# Substitutions in a minibinder against a carboxypeptidase regulatory-like domain-containing protein

The target is a carboxypeptidase regulatory-like domain-containing protein from Planctomycetota; the sequence shown may represent a single domain.

Target sequence: MSFKTYPTKVTITQKGQPLADASVTLHPLDPNGRGAQGKTDASGVAVMKSFGEGGAMAEGAMPGKYKVLVSKVLVPAGATATEGSDYDAAQSASADPYASAPKPLLPPKYNSWQQTPFECEVKESGPNEFTFDIPE

Starting binder sequence: SIKPMMAIITFLIDRTINEINDLFDRAEKNGNEFTEDESEEMERLERLLRGLFILMDEAIAADQ

The predicted pose of the binder on its target:
């Protein structure tokens, strides 16, 4: 049985402005469906991709209904310069365990299957281009 | 409090998605194919991501 996907783009804005470097998940309502993942570019656009049959990357997403989940995390500069640094353990030991951890930039509901306000349906007939605004 | 837990879960979700997207980027440069090891890692990451979304829903419910 063949695995078939269709080109799918998701644009995320926050208060009407493009939201760059946000992680976007299409989480299928069909328990036998496969999800899709993407990351928004500087224009807030994520080109979705799926892990497909036979170990292949598939462009786009399978047809069906999805919840759309969005996350964005601020990575503190010290945290990203970690491998090989002789002070990483000392800084962690001397501070709140969360002080150097990456910080979420969006309310948690946008990462919640039950609470996300966003959904879409990918169709064979297309076009599959969806835009979602985070108003806060 | 529950808010630090939700932050940790969000960090893990984001990291997991970044790892998945890194594997997609590698596959794109390799004719849209994963190695056997990369395919196994993709399956692990997708299972982890599903579990993390469940944990997020549970954490939000506990924060009523």
């Amino acid at each position: 049985m063949s695995f078939k996907t269709y080109p799918t783009k998701v644009t995320i804005t926050q208060k009407g402005q493009p939201l760059a470097d946000a992680s976007v998940t299409l989480h299928p309502l069909d328990p036998n469906g496969r999800g899709a993942q993407g990351k928004t570019d500087a224009s807030g656009v994520a080109v979705m991709k799926s892990f497909g049959e036979g170990g292949a990357m598939a462009e786009g997403a399978m047809p069906g209904k999805y919840k759309v989940l969005v996350s964005k995390v601020l990575v503190p500069a010290g945290a990203t310069a970690t491998e090989g640094s002789d002070y990483d353990a000392a800084q962690s030991a001397s501070a709140d365990p969360y002080a150097s951890a990456p910080k979420p930039l969006l309310p948690p509901k946008y990462n919640s299957w039950q609470q996300t306000p966003f959904e879409c349906e990918v169709k064979e007939s297309g076009p599959n281009e969806f835009t979602f605004d985070i108003p806060e | 409090s529950i808010k630090p837990m939700m932050a940790i879960i969000t960090f893990l979700i984001d990291r997991t998605i970044n790892e998945i997207n890194d594997l997609f980027d590698r596959a794109e440069k390799n004719g849209n194919e994963f190695t056997e090891d990369e395919s196994e890692e993709m399956e692990r990451l997708e299972r982890l991501l599903r579990g993390l979304f469940i944990l997020m829903d549970e954490a939000i419910a506990a924060d009523q």

The target site spans strand residues, including Ser23, Thr25, Gln37, Phe51 and Met57, and a proline-rich stretch of loop and helix from Pro102 to Gln115. The 64-residue binder meets it with two helices and their connecting loop. All structures and effects on binding are computational predictions, not measurements. Each trial is compared with the baseline, the best design up to that point.

## Trial 1: M56G

With M56G, the modelled complex seems more loosely bound. Binder Met56, in helix 2, rests against target Asn111 and Ser112, whereas glycine makes no steady contact. Backbone hydrogen bonds from the binder's loop to target Gly55 and Met57 also disappear, suggesting that glycine, a poor helix former, unsettles the wider fit. Met56 stays.

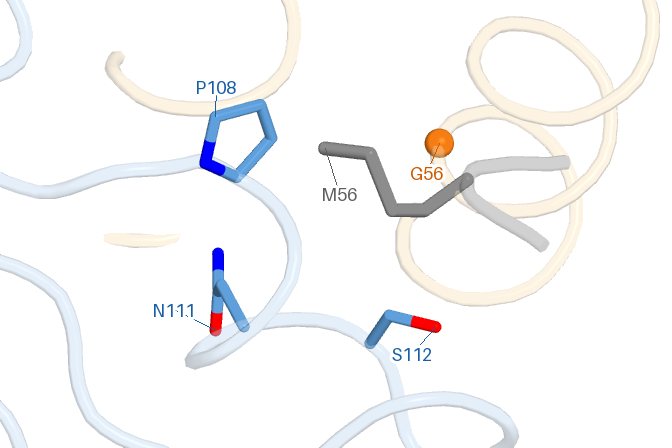
M56G is shown with target Pro108, Asn111 and Ser112, with the old side chain in gray, the new residue in orange and target residues in blue. These views use one predicted model apiece and draw its polar contacts as dashes; the discussion ignores those that don't recur across predictions.

## Trial 2: F53Y

After F53Y, the binder is predicted to hold the target more tightly than the baseline does. In helix 2, tyrosine preserves the ring's contacts with target Thr25, His27 and Leu69 and adds a hydrogen bond to Thr25. The gain plausibly comes from engaging a polar neighbor without sacrificing packing. F53Y is carried forward.

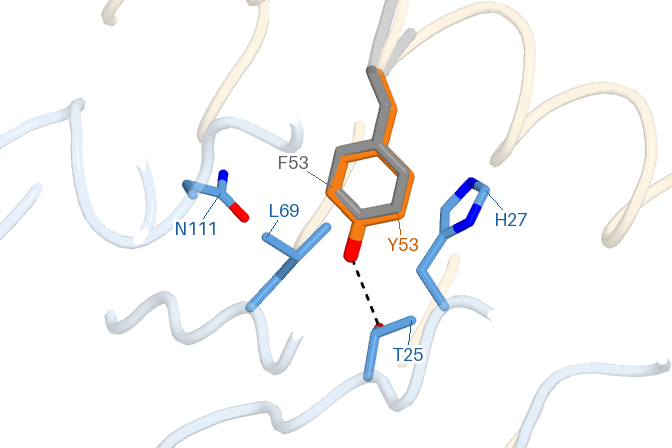
F53Y is shown with target Thr25, His27, Leu69 and Asn111.

## Trial 3: L49H/Q64Y

In the prediction, L49H/Q64Y renders the binder far less sticky toward the target. Binder Leu49, in helix 2, only grazes target Thr25 and Gln37; histidine lies against the former and hydrogen-bonds to the latter. At the binder's C terminus, Tyr64 loses glutamine's faint contact with target Gln115. Elsewhere, binder Tyr53 gains a hydrogen bond to target Asn111, while binder Asn21 leaves target Gly38. These mixed changes do not explain so large a loss. Neither substitution is kept.

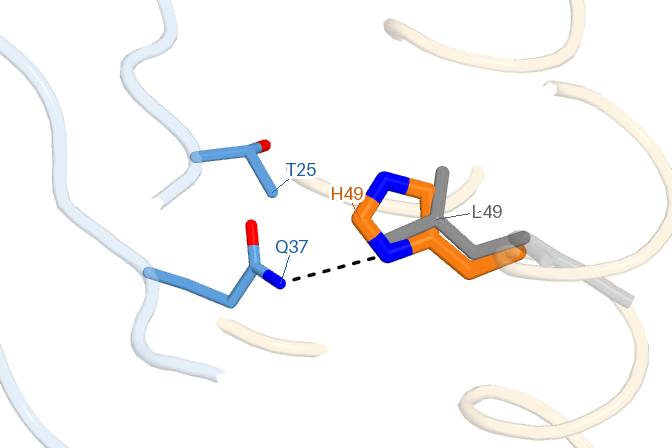
L49H is shown with target Thr25 and Gln37.

## Trial 4: F24Q/D57L

With F24Q/D57L, binding is expected to be severely compromised. In the baseline, Phe24 of helix 1 nestles among target Gln37, Lys49, Ser50, Phe51 and Met57, while Asp57 of helix 2 hydrogen-bonds to target Ser112 and the Trp113 backbone. The variant cannot be placed reliably on the target, so its contacts are unknown. Losing the aromatic packing, the polar anchoring or both could be responsible. The pair is discarded.

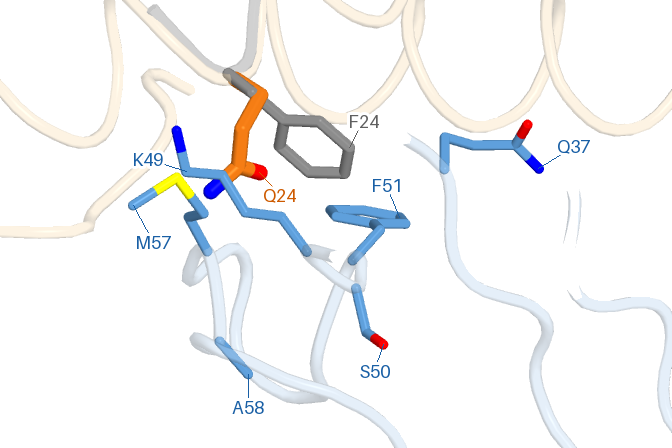
F24Q, laid onto the earlier design's pose, is shown with target Gln37, Lys49, Ser50, Phe51 and Met57.

## Trial 5: I60M

After I60M, the binder is predicted to bind much as before. Binder Ile60, late in helix 2, touches target Pro108 and Gln115. Methionine keeps these contacts and reaches target Lys109 without evident benefit, so either hydrophobic side chain appears adequate. Ile60 stays.

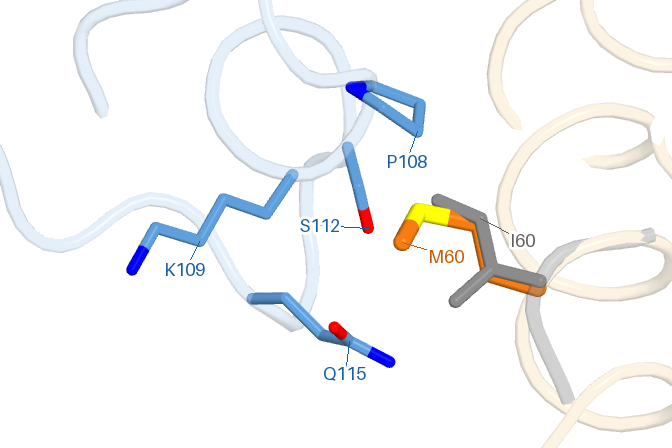
I60M is shown with target Pro108, Lys109, Ser112 and Gln115.

## Trial 6: L12M/D14Y

With L12M/D14Y, the modelled complex seems less tightly bound. In helix 1, neither leucine nor methionine at position 12 steadily contacts the target. Tyrosine at position 14 remains against target Val73 but loses aspartate's hydrogen bond to target Ser23. That loss is the likelier cause, although the substitutions are not tested separately. Neither is kept.

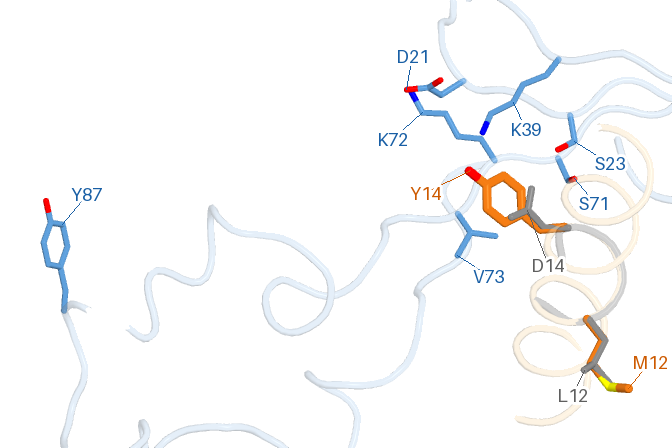
L12M/D14Y is shown with target residues including Ser23, Lys39, Ser71 and Val73.

## Trial 7: F11K/R50A

After F11K/R50A, the binder is predicted to hold the target more loosely than the baseline does. Lys11 in helix 1 still meets target Pro102, though probably less snugly than an aromatic ring, and Ala50 in helix 2 loses arginine's glancing contact with target His27. Binder Ile13, Ser39 and Tyr53 also lose contact with target Asn111, Phe51 and His27, respectively. Either substitution could be responsible, and both are dropped.

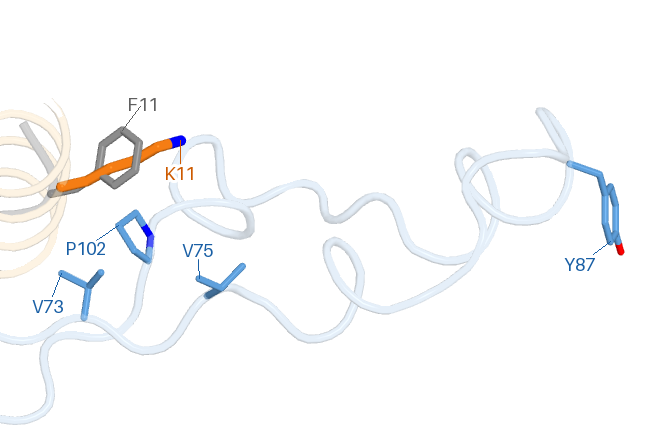
F11K is shown with target Val73, Val75, Tyr87 and Pro102.

## Trial 8: I20S

I20S lowers the binder's computed affinity for the target. Binder Ile20, in helix 1, leans on target Gln37, whereas serine makes no lasting contact. Although glutamine is polar, its methylene groups offer a packing surface that serine is presumably too small to cover. Ile20 stays.

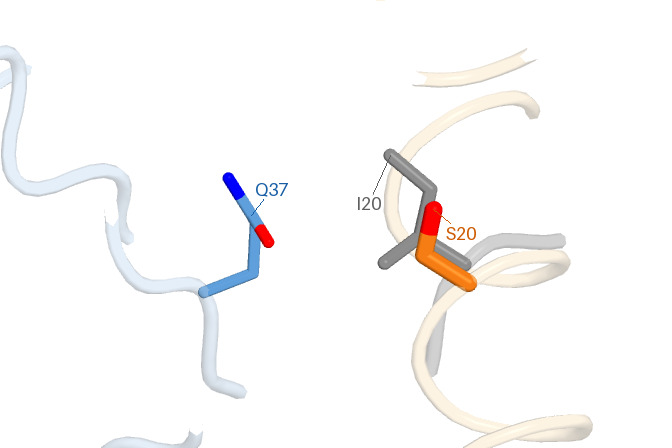
I20S is shown with target Gln37.

## Trial 9: E33M/E43R

With E33M/E43R, binding is expected to improve. Binder loop residue 33 skims target Gly55 both before and after, and residue 43 in helix 2 remains against target Phe51. Binder Met56 gains contact with target Ser112, but the contacts explain little and do not show which substitution matters. Both are carried forward.

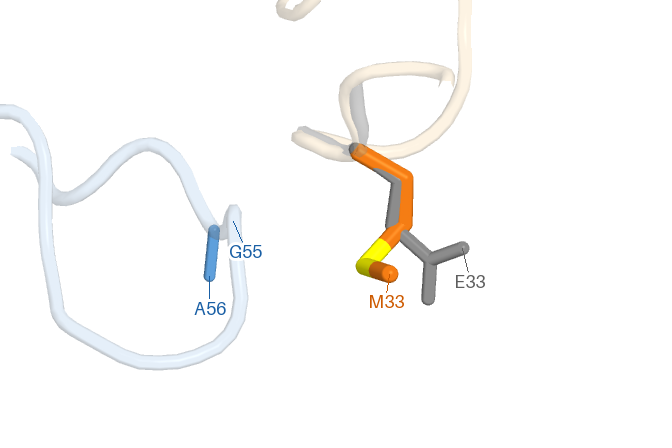
E33M is shown with target Gly55 and Ala56.

## Trial 10: N21H

After N21H, predicted binding is about the same. Binder Asn21, in helix 1, sits over target Gly38, and histidine extends this contact to Gln37 and Lys39. Losses along the helix may offset that gain: binder Asp14 no longer hydrogen-bonds to target Ser23, and binder Ile13 and Ile20 leave target Asn111 and Gln37. Asn21 stays.

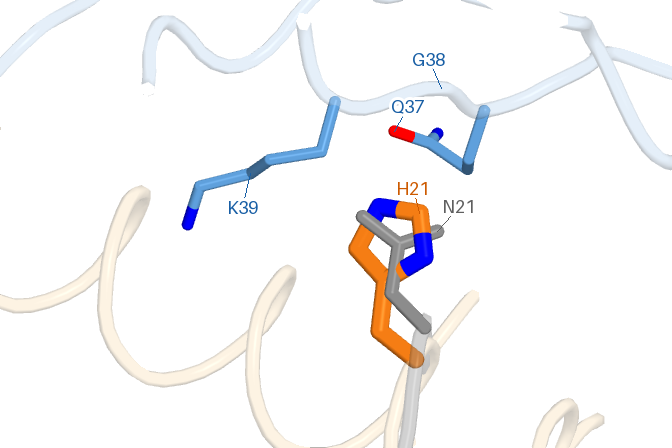
N21H is shown with target Gln37, Gly38 and Lys39.

## Trial 11: N21D

With N21D, the modelled complex seems more loosely bound. Aspartate loses the contact with target Gly38 and only brushes Gln37 and Lys39. Unlike asparagine and histidine, it is negatively charged and cannot donate a side-chain hydrogen bond, which may make it a poor partner for the target backbone here. The baseline is unchanged.

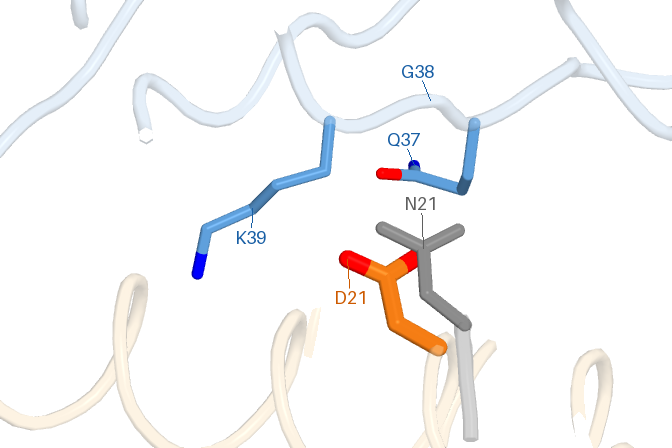
N21D is shown with target Gln37, Gly38 and Lys39.

## Trial 12: P4M

After P4M, the binder is predicted to hold the target about as tightly as the baseline does. Binder Pro4, early in helix 1, has no steady partner, while methionine reaches target Tyr98. Helix 2 meanwhile loses packing against target Ser112 and Gln115 and a hydrogen bond to the Gln114 backbone, perhaps cancelling any benefit. Pro4 stays.

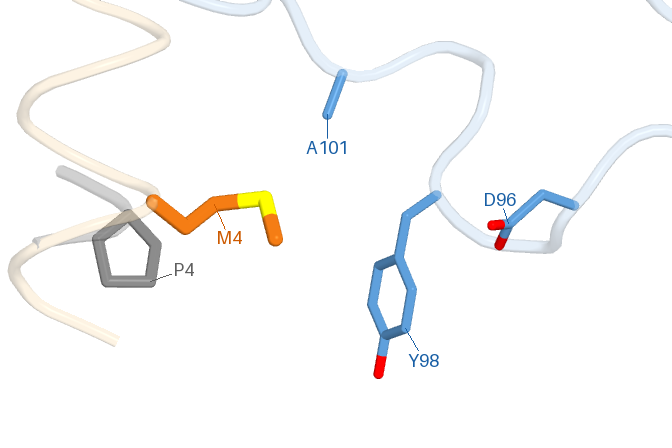
P4M is shown with target Asp96, Tyr98 and Ala101.

## Trial 13: T10I

In the prediction, T10I renders the binder stickier toward the target. Binder Thr10, in helix 1, contacts target Pro104; isoleucine also reaches Pro108 and Asn111. The larger, nonpolar side chain probably fits this proline-rich surface better. Hydrogen bonds also form from binder Asp14 to target Ser71 and from binder Asn21 to the target Gly38 backbone, although binder Met56 leaves target Ser112. T10I is carried forward.

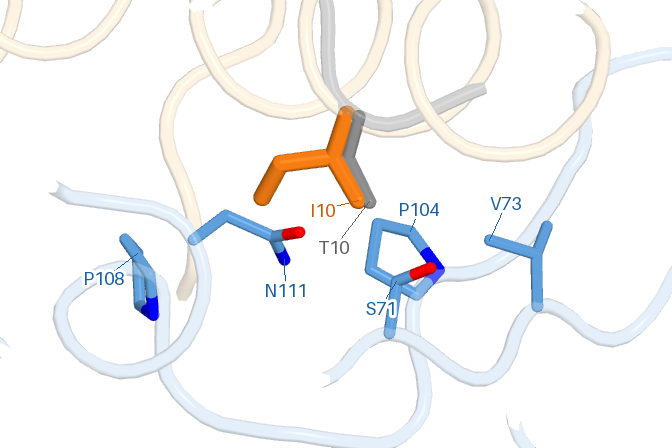
T10I is shown with target Ser71, Val73, Pro104, Pro108 and Asn111.

## Trial 14: E19Q

With E19Q, binding is expected to be essentially untouched. Neither side chain at this helix 1 position steadily engages the target, which may be why removing the charge matters little. Glu19 stays.

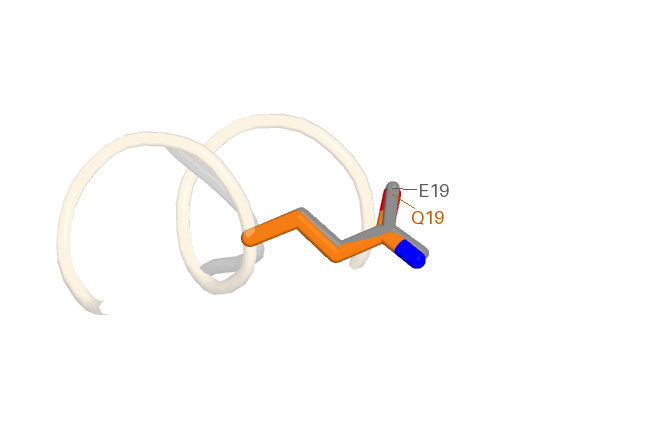
E19Q is shown with no target residue close enough to draw.

## Trial 15: M6Q

After M6Q, the binder is predicted to bind as before. Binder Met6, in helix 1, lies against target Pro108, which glutamine scarcely reaches. The contact appears dispensable here, possibly because binder Ile10 also covers that proline. Met6 stays.

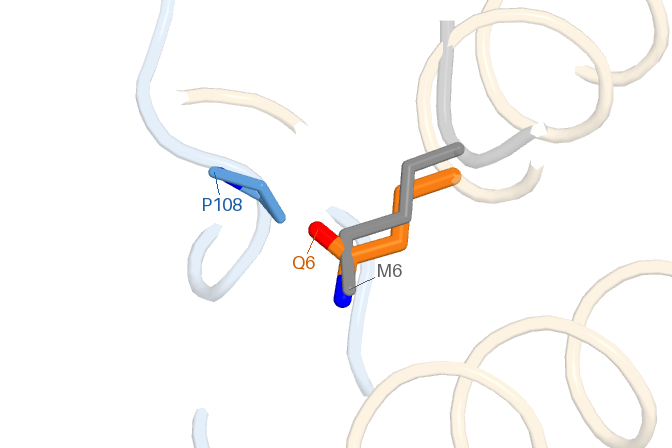
M6Q is shown with target Pro108.

## Trial 16: R43E

With R43E, the modelled complex seems just as tightly bound. Both side chains rest on target Phe51, probably through their aliphatic portions. This reversion points to E33M as the likelier source of the gain in trial 9, although the baseline has since acquired T10I. Binder Arg43 stays.

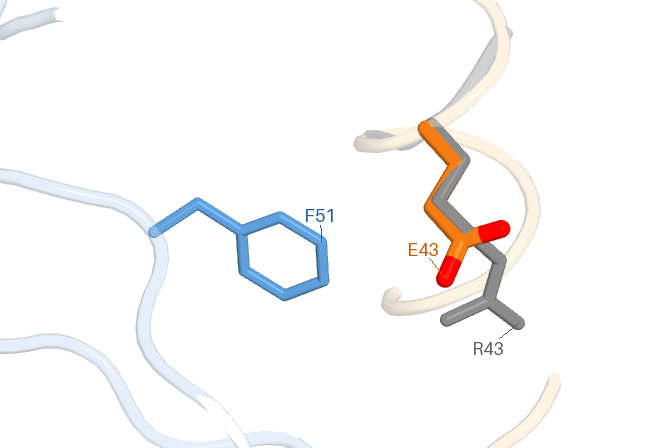
R43E is shown with target Phe51.

## Trial 17: N32L

After N32L, the binder's predicted hold on the target roughly matches the baseline's. Either residue in the binder's loop touches target Met57 and forms a backbone-to-backbone hydrogen bond with it, an interaction that needs no particular side chain. Binder Met33 loses its packing against target Gly55 at no apparent cost. Asn32 stays.

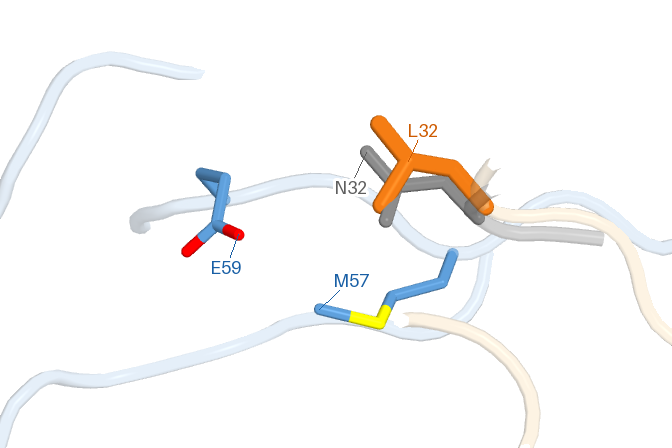
N32L is shown with target Met57 and Glu59.

## Trial 18: Y53N

Y53N lowers the binder's computed affinity for the target. Binder Tyr53 hydrogen-bonds to target Thr25 and fits against Thr25, His27, Leu69 and Asn111; asparagine retains only faint contact with Leu69 and Asn111. Together with F53Y, this suggests that a polar group helps here when a large ring carries it into reach. Tyr53 stays.

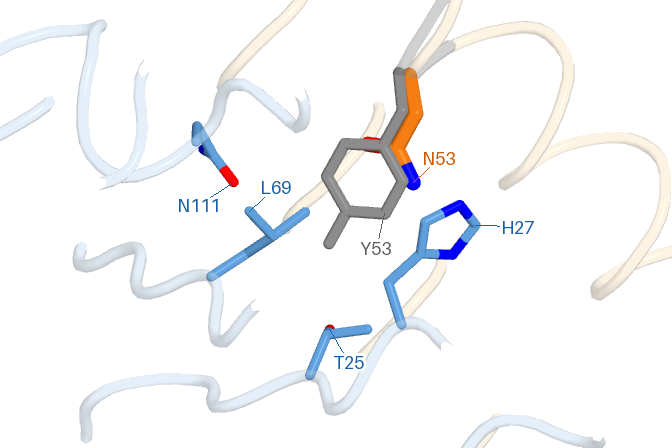
Y53N is shown with target Thr25, His27, Leu69 and Asn111.

## Resulting design

The best design carries T10I/E33M/E43R/F53Y. It is predicted to bind far better than the starting binder, and its interface is modelled with confidence.

Final binder sequence: SIKPMMAIIIFLIDRTINEINDLFDRAEKNGNMFTEDESEEMRRLERLLRGLYILMDEAIAADQ

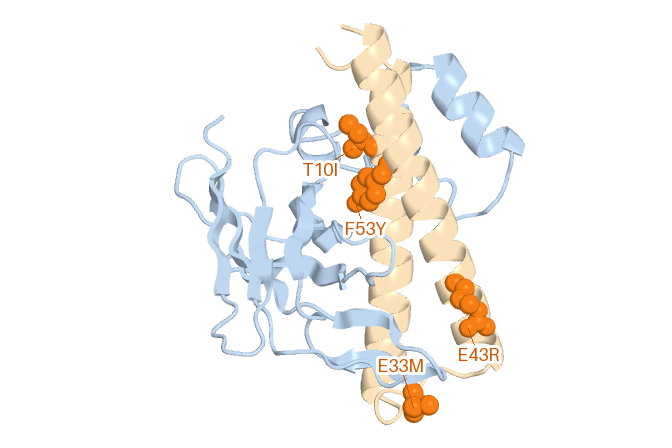
The whole final complex is shown with the target in pale blue, the binder in pale orange and side chains that differ from the start as orange spheres.

## What the target wants from a binder

On helix 1, the predictions favor a branched hydrophobic residue at position 10 against target Pro104 and Pro108, and nonpolar bulk at position 20 over target Gln37. Position 21 suits a hydrogen-bond donor, asparagine or histidine, beside target Gly38. On helix 2, they favor tyrosine at position 53, combining ring packing with a hydrogen bond to target Thr25, and a substantial side chain such as methionine at position 56 against target Asn111.

Paired substitutions give less direct support for the binder's aromatic Phe11 and Phe24, its hydrogen-bonding Asp14 and Asp57, and Met33 in its loop. Binder Phe34, which contacts target Phe51 and Met57, is untested. Binder positions 4, 6, 19, 32, 43 and 60 tolerate the alternatives tried.

The predictions disfavor shrinking binder residues 20, 53 or 56, placing a negative charge at 21, and especially the pairs F24Q/D57L and L49H/Q64Y. Extra contacts alone do not ensure tighter predicted binding; the favored designs add nonpolar coverage or a well-placed hydrogen bond while preserving the main existing interactions.